# Editing a minibinder against a bacterial ArsR family regulator

The target is a bacterial ArsR family transcriptional regulator.

Target sequence: MDKITAITLFESLASGVRLDIYRLLVRQCNAGMVAGEIASTLDVPPTNLSFHLKALTQAGMLTVTQEGRYQRYRANLPQMLDLIAYLTEECCAGQPEQCLDPGTLSPCAPPVSSPESPIPTRSKS

Starting binder sequence: MPDVFDELEGKSAEENIRILSRYLDELERLGVEGPFYGLHDVKAALADQYSRAGRYAERDRALRDGSRAASPEDRAHAREVERELRRAQ

The predicted pose of the binder on its target:
Amino acid sequence: MDKITAITLFESLASGVRLDIYRLLVRQCNAGMVAGEIASTLDVPPTNLSFHLKALTQAGMLTVTQEGRYQRYRANLPQMLDLIAYLTEECCAGQPEQCLDPGTLSPCAPPVSSPESPIPTRSKS
Amino acid sequence: MPDVFDELEGKSAEENIRILSRYLDELERLGVEGPFYGLHDVKAALADQYSRAGRYAERDRALRDGSRAASPEDRAHAREVERELRRAQ
Repeated sequence: MDKITAITLFESLASGVRLDIYRLLVRQCNAGMVAGEIASTLDVPPTNLSFHLKALTQAGMLTVTQEGRYQRYRANLPQMLDLIAYLTEECCAGQPEQCLDPGTLSPCAPPVSSPESPIPTRSKS
Repeated sequence: MPDVFDELEGKSAEENIRILSRYLDELERLGVEGPFYGLHDVKAALADQYSRAGRYAERDRALRDGSRAASPEDRAHAREVERELRRAQ
């Protein structure tokens, strides 16, 4: 990955709405979502959403496939992993295992099990 | 730096028309375009706000400008926006 590509990816995410879209689609994994579902879930007007989806897709942060009359969007996680790799390729002067926990380097891995959390009650019970 | 489309959230159609028009004028004055949005995209976004404001002649003019996009992808997106706006009418 080169610097211009990395800047483009960062610019595509430099929006509160686009961050929300990307994170929503990451949670959907391979299932993805059609534009109408994204609009209703995030409460974003459909025409405004179409410009955000265009920006993310042109940058390469999303992929889109035609499904009959609908277009289905998915997070392009390989692209995000490439961006992360670009940013960290010289971590600790080429010793990334000293800076990073190797067990958490993949964002698609299930969280290292941490139901450490019985959650403090939020005063509902 | 806030995205121009983020600035539109929660505002009236007339306020958004002013925001997008200033942004379009600045891009034309500087001779630049954003990394994702061409001048035709900003005009398509103006068409959406003109439709919200009931200013349909201005909407139709802005839609014609958007449909003159150079790439097939840009033309397809412009037609999609036009289709959505006509359905709301």

All structures and binding changes here are computed predictions, not measurements.

## The target helices carrying F51 and E11

Design 1 makes the edit F5→L in helix 1 of the starting binder. With it in place, the binder is predicted to underperform the start. Binder F5 rests against target F51, whereas the leucine variant cannot be placed reliably on the target. A ring-to-ring contact may matter here, and leucine cannot supply one. The start remains the current lead.

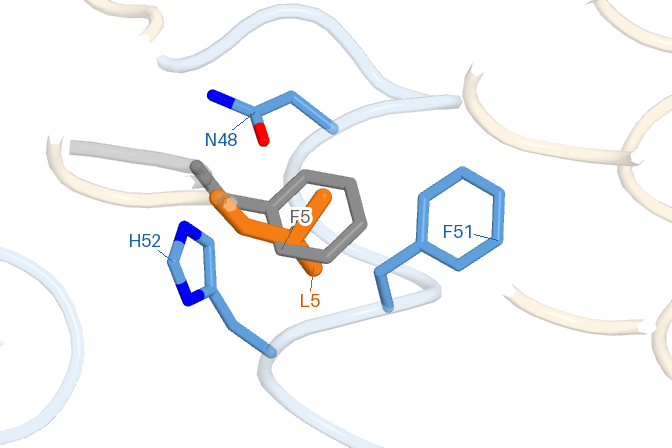
F5→L beside target N48, F51 and H52, with the old side chain in gray, the new one in orange and target residues in blue. In every panel, a dashed line is a polar contact in that particular model; some don't hold up in repeat predictions, and the text doesn't count them.

Design 2 tries D48→Q in helix 3, which appears inconsequential for predicted binding. Binder D48 touches and hydrogen-bonds to target T47. Glutamine bonds to that residue's backbone instead and also reaches target F51, while binder H77 loses packing and a hydrogen bond with target S50. The gains and losses may cancel, and the edit is not kept.

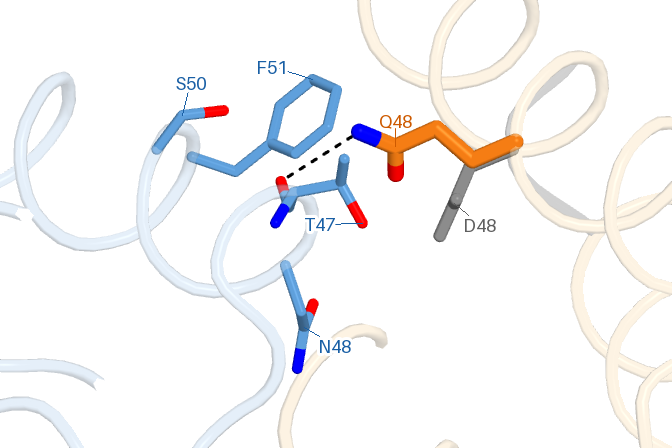
D48→Q with target T47, N48, S50 and F51.

Design 3, the F36→K variant, is expected to lose affinity for the target. From a binder loop, F36 nestles among target T8, E11, S12, A55 and A59. Lysine gives no dependable bound arrangement, plausibly because this patch of mostly small side chains suits a flat, nonpolar ring better than a flexible, charged chain. F36 stays.

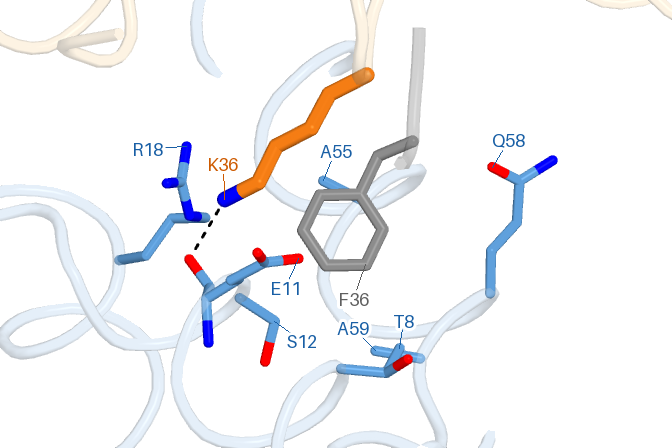
F36→K among target T8, E11, S12, A55 and A59.

Design 4 returns to helix 1. With F5→Y in place, the binder is predicted to bind more weakly than the current lead. Tyrosine preserves the ring that meets target F51, yet the complex becomes uncertain. Aromatic character alone therefore seems insufficient, perhaps because the added hydroxyl is hard to accommodate.

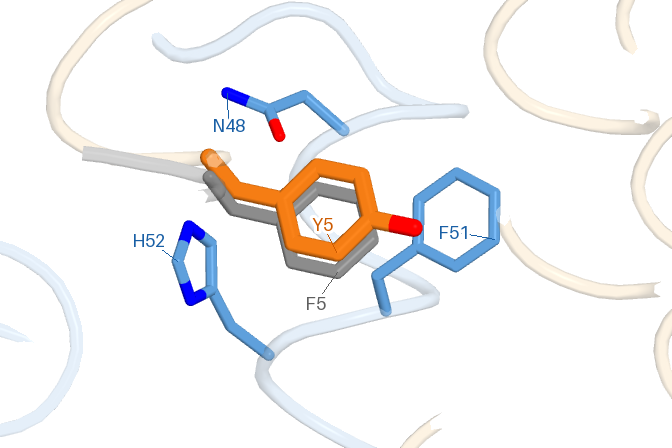
F5→Y beside target N48, F51 and H52.

Design 5 tests F5→A, which appears detrimental to predicted binding. Alanine removes the ring lying against target F51, and no trustworthy pose emerges. Taken with leucine and tyrosine, this suggests that the site favors both the shape and the nonpolar character of phenylalanine. The current lead keeps F5.

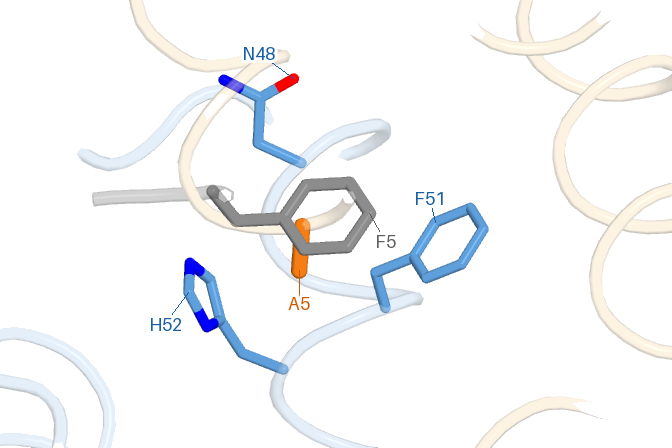
F5→A beside target N48, F51 and H52.

## Around the target's V44–P45 loop and the interface rim

Design 6, the E9→M variant, is expected to gain affinity for the target. Binder E9, in a loop, only grazes target V17 and N48. Methionine settles against target V44 and P45, and binder D6 gains contact with target V17. A flexible, nonpolar side chain probably suits this hydrophobic loop surface better than a carboxylate does. This design becomes the current lead.

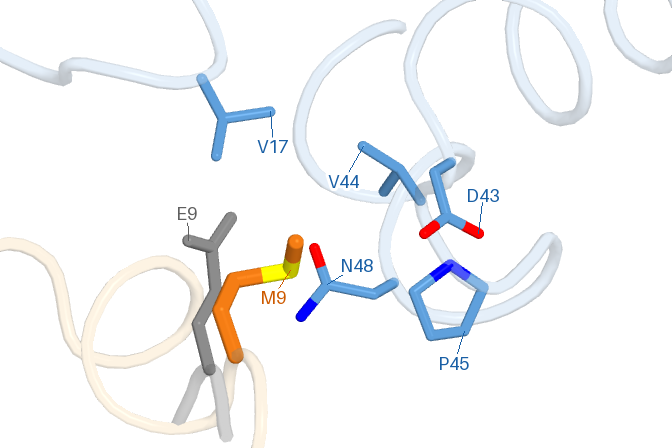
E9→M with target V17, V44, P45 and N48.

Design 7 edits helix 5. With R87→Q in place, the binder appears to match the current lead in modelled binding. Binder R87 lies near target R69, another positive charge, while glutamine makes no lasting target contact. Any repulsion relieved is presumably weak, and the edit is set aside.

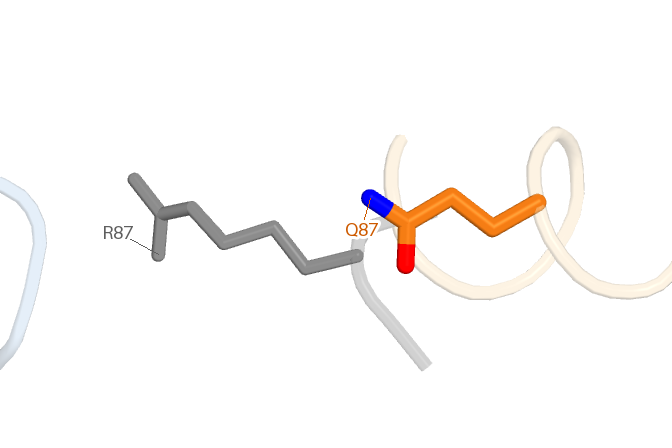
R87→Q, with the old binder laid onto the new pose and no target residue close enough to draw.

Design 8 places L8→R in helix 1, an edit predicted to be strongly detrimental to binding. Binder L8 only brushes target N48, yet the arginine variant has no reliable placement. So light a contact does not explain so large a drop. Leucine may help seat its own helix, or the added charge may be poorly tolerated.

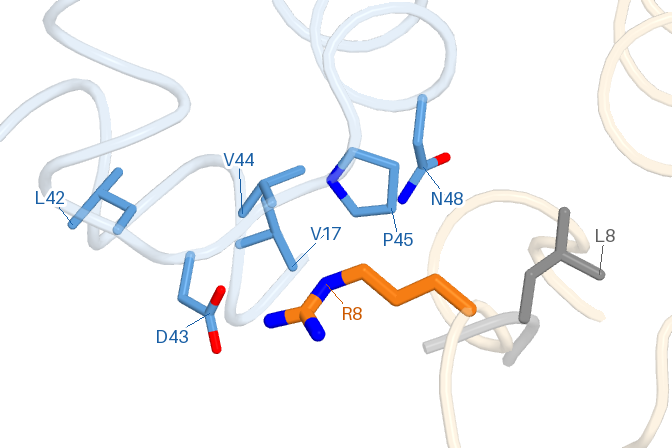
L8→R with target V17, D43, V44, P45 and N48.

Design 9, the L8→Y variant, is expected to lose affinity relative to the current lead. Tyrosine lies more fully against target N48 than leucine does, so more contact is not automatically an improvement. Both replacements are larger and more polar than leucine, and either property could be the problem. L8 stays.

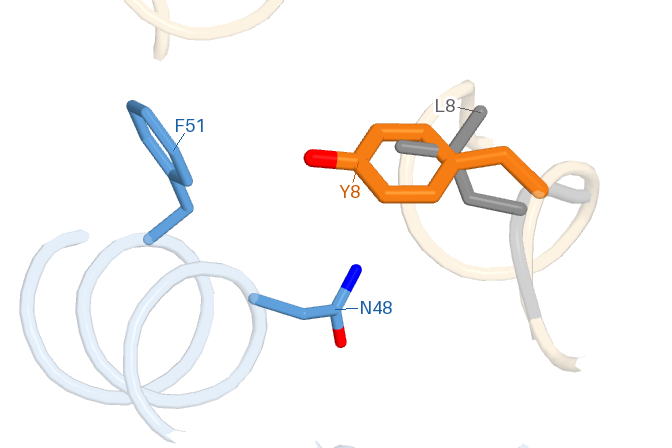
L8→Y beside target N48 and F51.

Design 10 moves back to helix 5. With L85→Y in place, the binder is predicted to underperform the current lead. Binder L85 has no consistent target partner, whereas tyrosine reaches target P46. Binder E84 also gains contact with target Y70, but binder D6 loses its contact with target V17. The new contacts may come at the cost of fit elsewhere, and the edit is dropped.

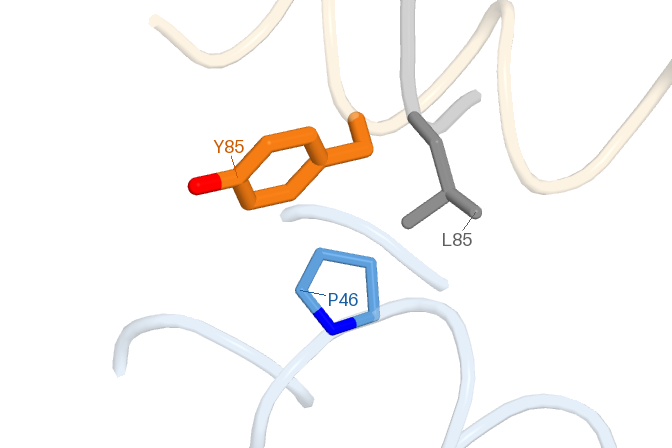
L85→Y near target P46, with the old binder laid onto the new pose.

## Along the target helix from P46 to Q58

Design 11 makes D74→E in helix 5, which appears detrimental to computed binding. Binder D74 forms a salt bridge with target K54. Glutamate carries the same charge on a chain one methylene longer, but holds no steady contact with the target. The bridge seems to depend on reach and geometry as well as charge, so D74 is retained.

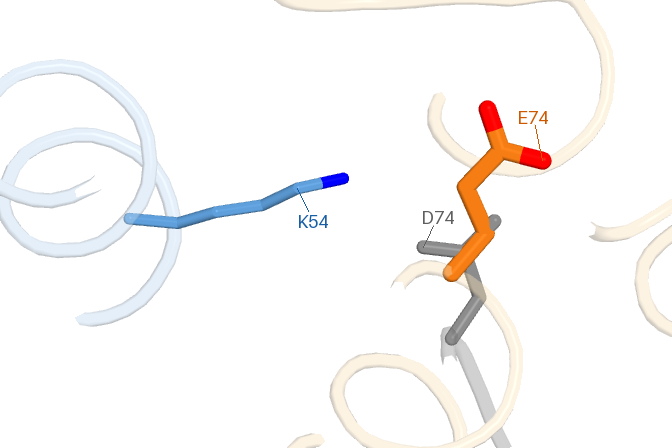
D74→E beside target K54.

Design 12, the Y37→S variant, is expected to lose a great deal of affinity. Binder Y37, in the same loop as F36, hydrogen-bonds to target R18 and the backbone of target F51, and its ring lies against target F51 and A55. With serine, the bound arrangement is unresolved. Serine keeps a hydroxyl but probably lacks the reach and surface to do either job. Y37 stays.

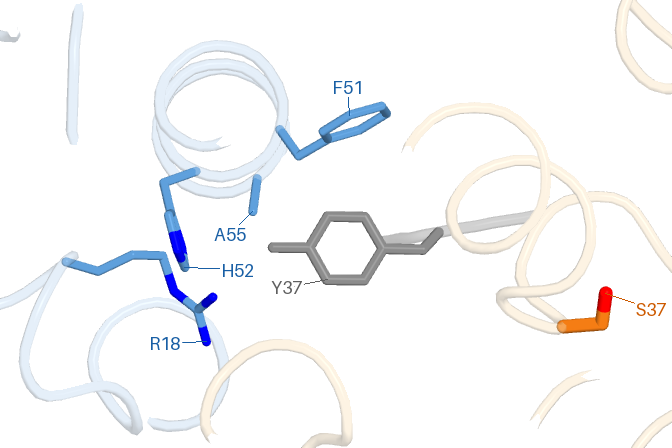
Y37→S with target R18, F51, H52 and A55, the variant laid onto the earlier design's pose.

Design 13 edits helix 5 again. With E84→M in place, the binder is predicted to outbind the current lead. Binder E84 has no persistent target contact, while methionine leans on target T47. Elsewhere, binder D74 gains a hydrogen bond to target Q58, and binder D48 loses its bond to target T47. Nonpolar packing against the threonine is a plausible source of the gain. The current lead now carries M9 and M84.

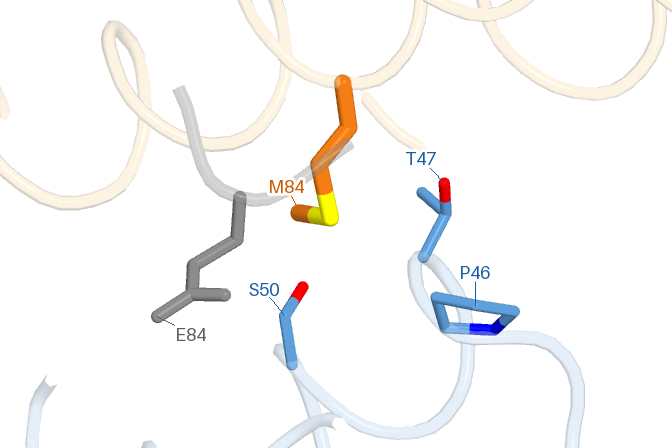
E84→M with target P46, T47 and S50, the old binder laid onto the new pose.

Design 14 introduces A44→L in helix 3, which appears beneficial to predicted binding. Both side chains touch target F51, but leucine offers more hydrophobic surface and may fill the space beside the ring better. The interface also adjusts: binder D6 gains a hydrogen bond to target H52, and binder V81 meets target T47. Hydrogen bonds from binder D74 to target Q58 and from binder H77 to the target S50 backbone disappear. L44 joins the current lead.

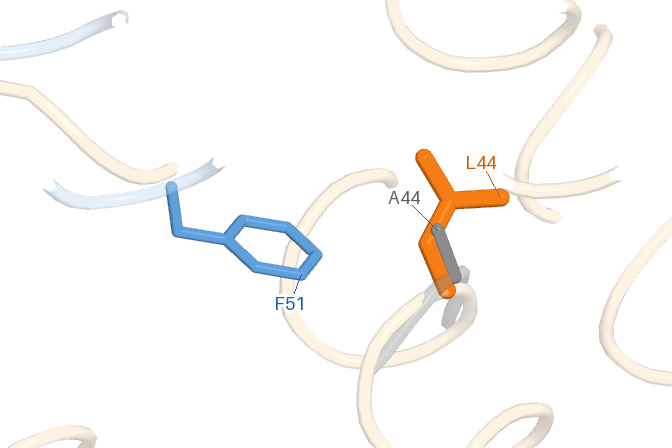
A44→L beside target F51.

## Polar contacts at target R18 and S50

Design 15, the D3→S variant, is expected to lose affinity for the target. Binder D3, in the N-terminal loop, touches target S15 and forms a salt bridge with target R18. Short, neutral serine maintains neither contact. Losing the charge pair is the likely cost, and D3 is kept.

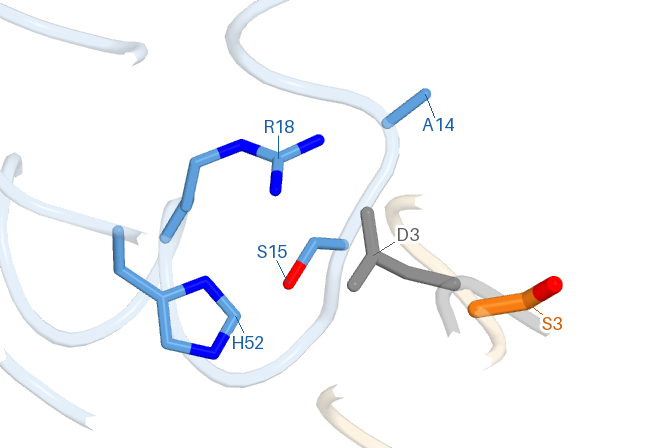
D3→S with target A14, S15, R18 and H52.

Design 16 changes helix 5. With H77→F in place, the binder appears to match the current lead in predicted affinity. Both rings lie against target S50, F51 and K54. Phenylalanine gives up the hydrogen bond to S50, and binder V81 loses contact with target T47. Ring packing may matter more here than that bond does. The edit is not carried forward.

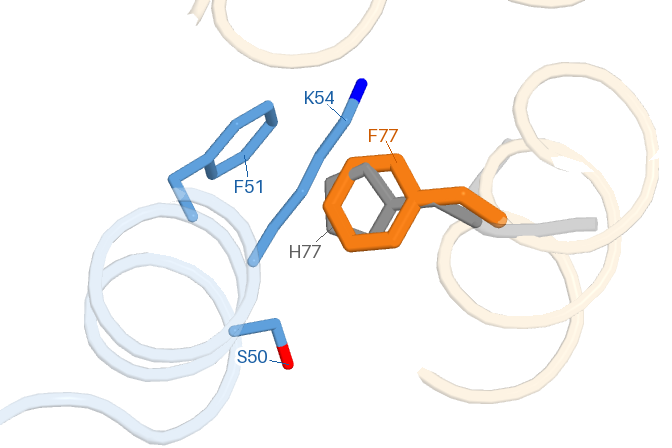
H77→F with target S50, F51 and K54.

## The whole interface

The best binder is design 14, which combines E9→M, E84→M and A44→L. It is predicted to bind far better than the start, and its interface is modelled with confidence.

Final binder sequence: MPDVFDELMGKSAEENIRILSRYLDELERLGVEGPFYGLHDVKLALADQYSRAGRYAERDRALRDGSRAASPEDRAHAREVERMLRRAQ

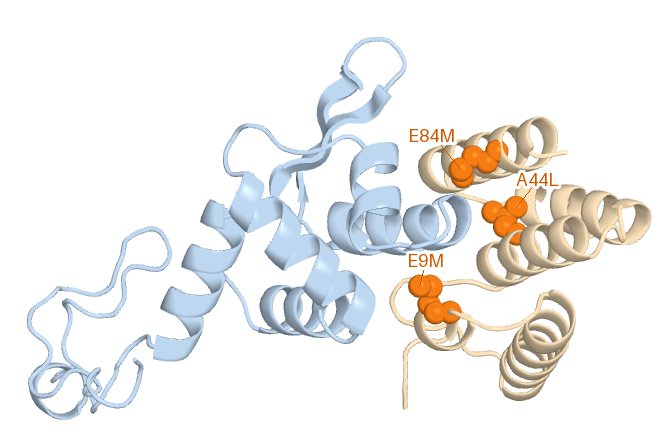
The final complex, with the target in pale blue, the binder in pale orange and the side chains that differ from the start as orange spheres.

The predictions favor a binder that surrounds target F51 with close-fitting side chains: phenylalanine at binder position 5, tyrosine at 37, leucine rather than alanine at 44, and either histidine or phenylalanine at 77. Binder F36 extends this core toward target A55 and A59. At the edge, methionine is preferred over glutamate at binder positions 9 and 84, which together cover target V44 through T47.

They also favor aspartate at binder positions 3 and 74, paired with target R18 and K54 respectively. Binder D6 and D41 add polar contacts, although no edit tests them. Binder positions 48 and 87 accept glutamine without a clear predicted benefit.

The predictions argue against replacing the rings at binder positions 5, 36 and 37, putting larger, more polar residues at 8 or 85, removing the charge at 3, or lengthening the acid at 74. They favor keeping the aromatic core and salt bridges intact while adding nonpolar contact that fits around them.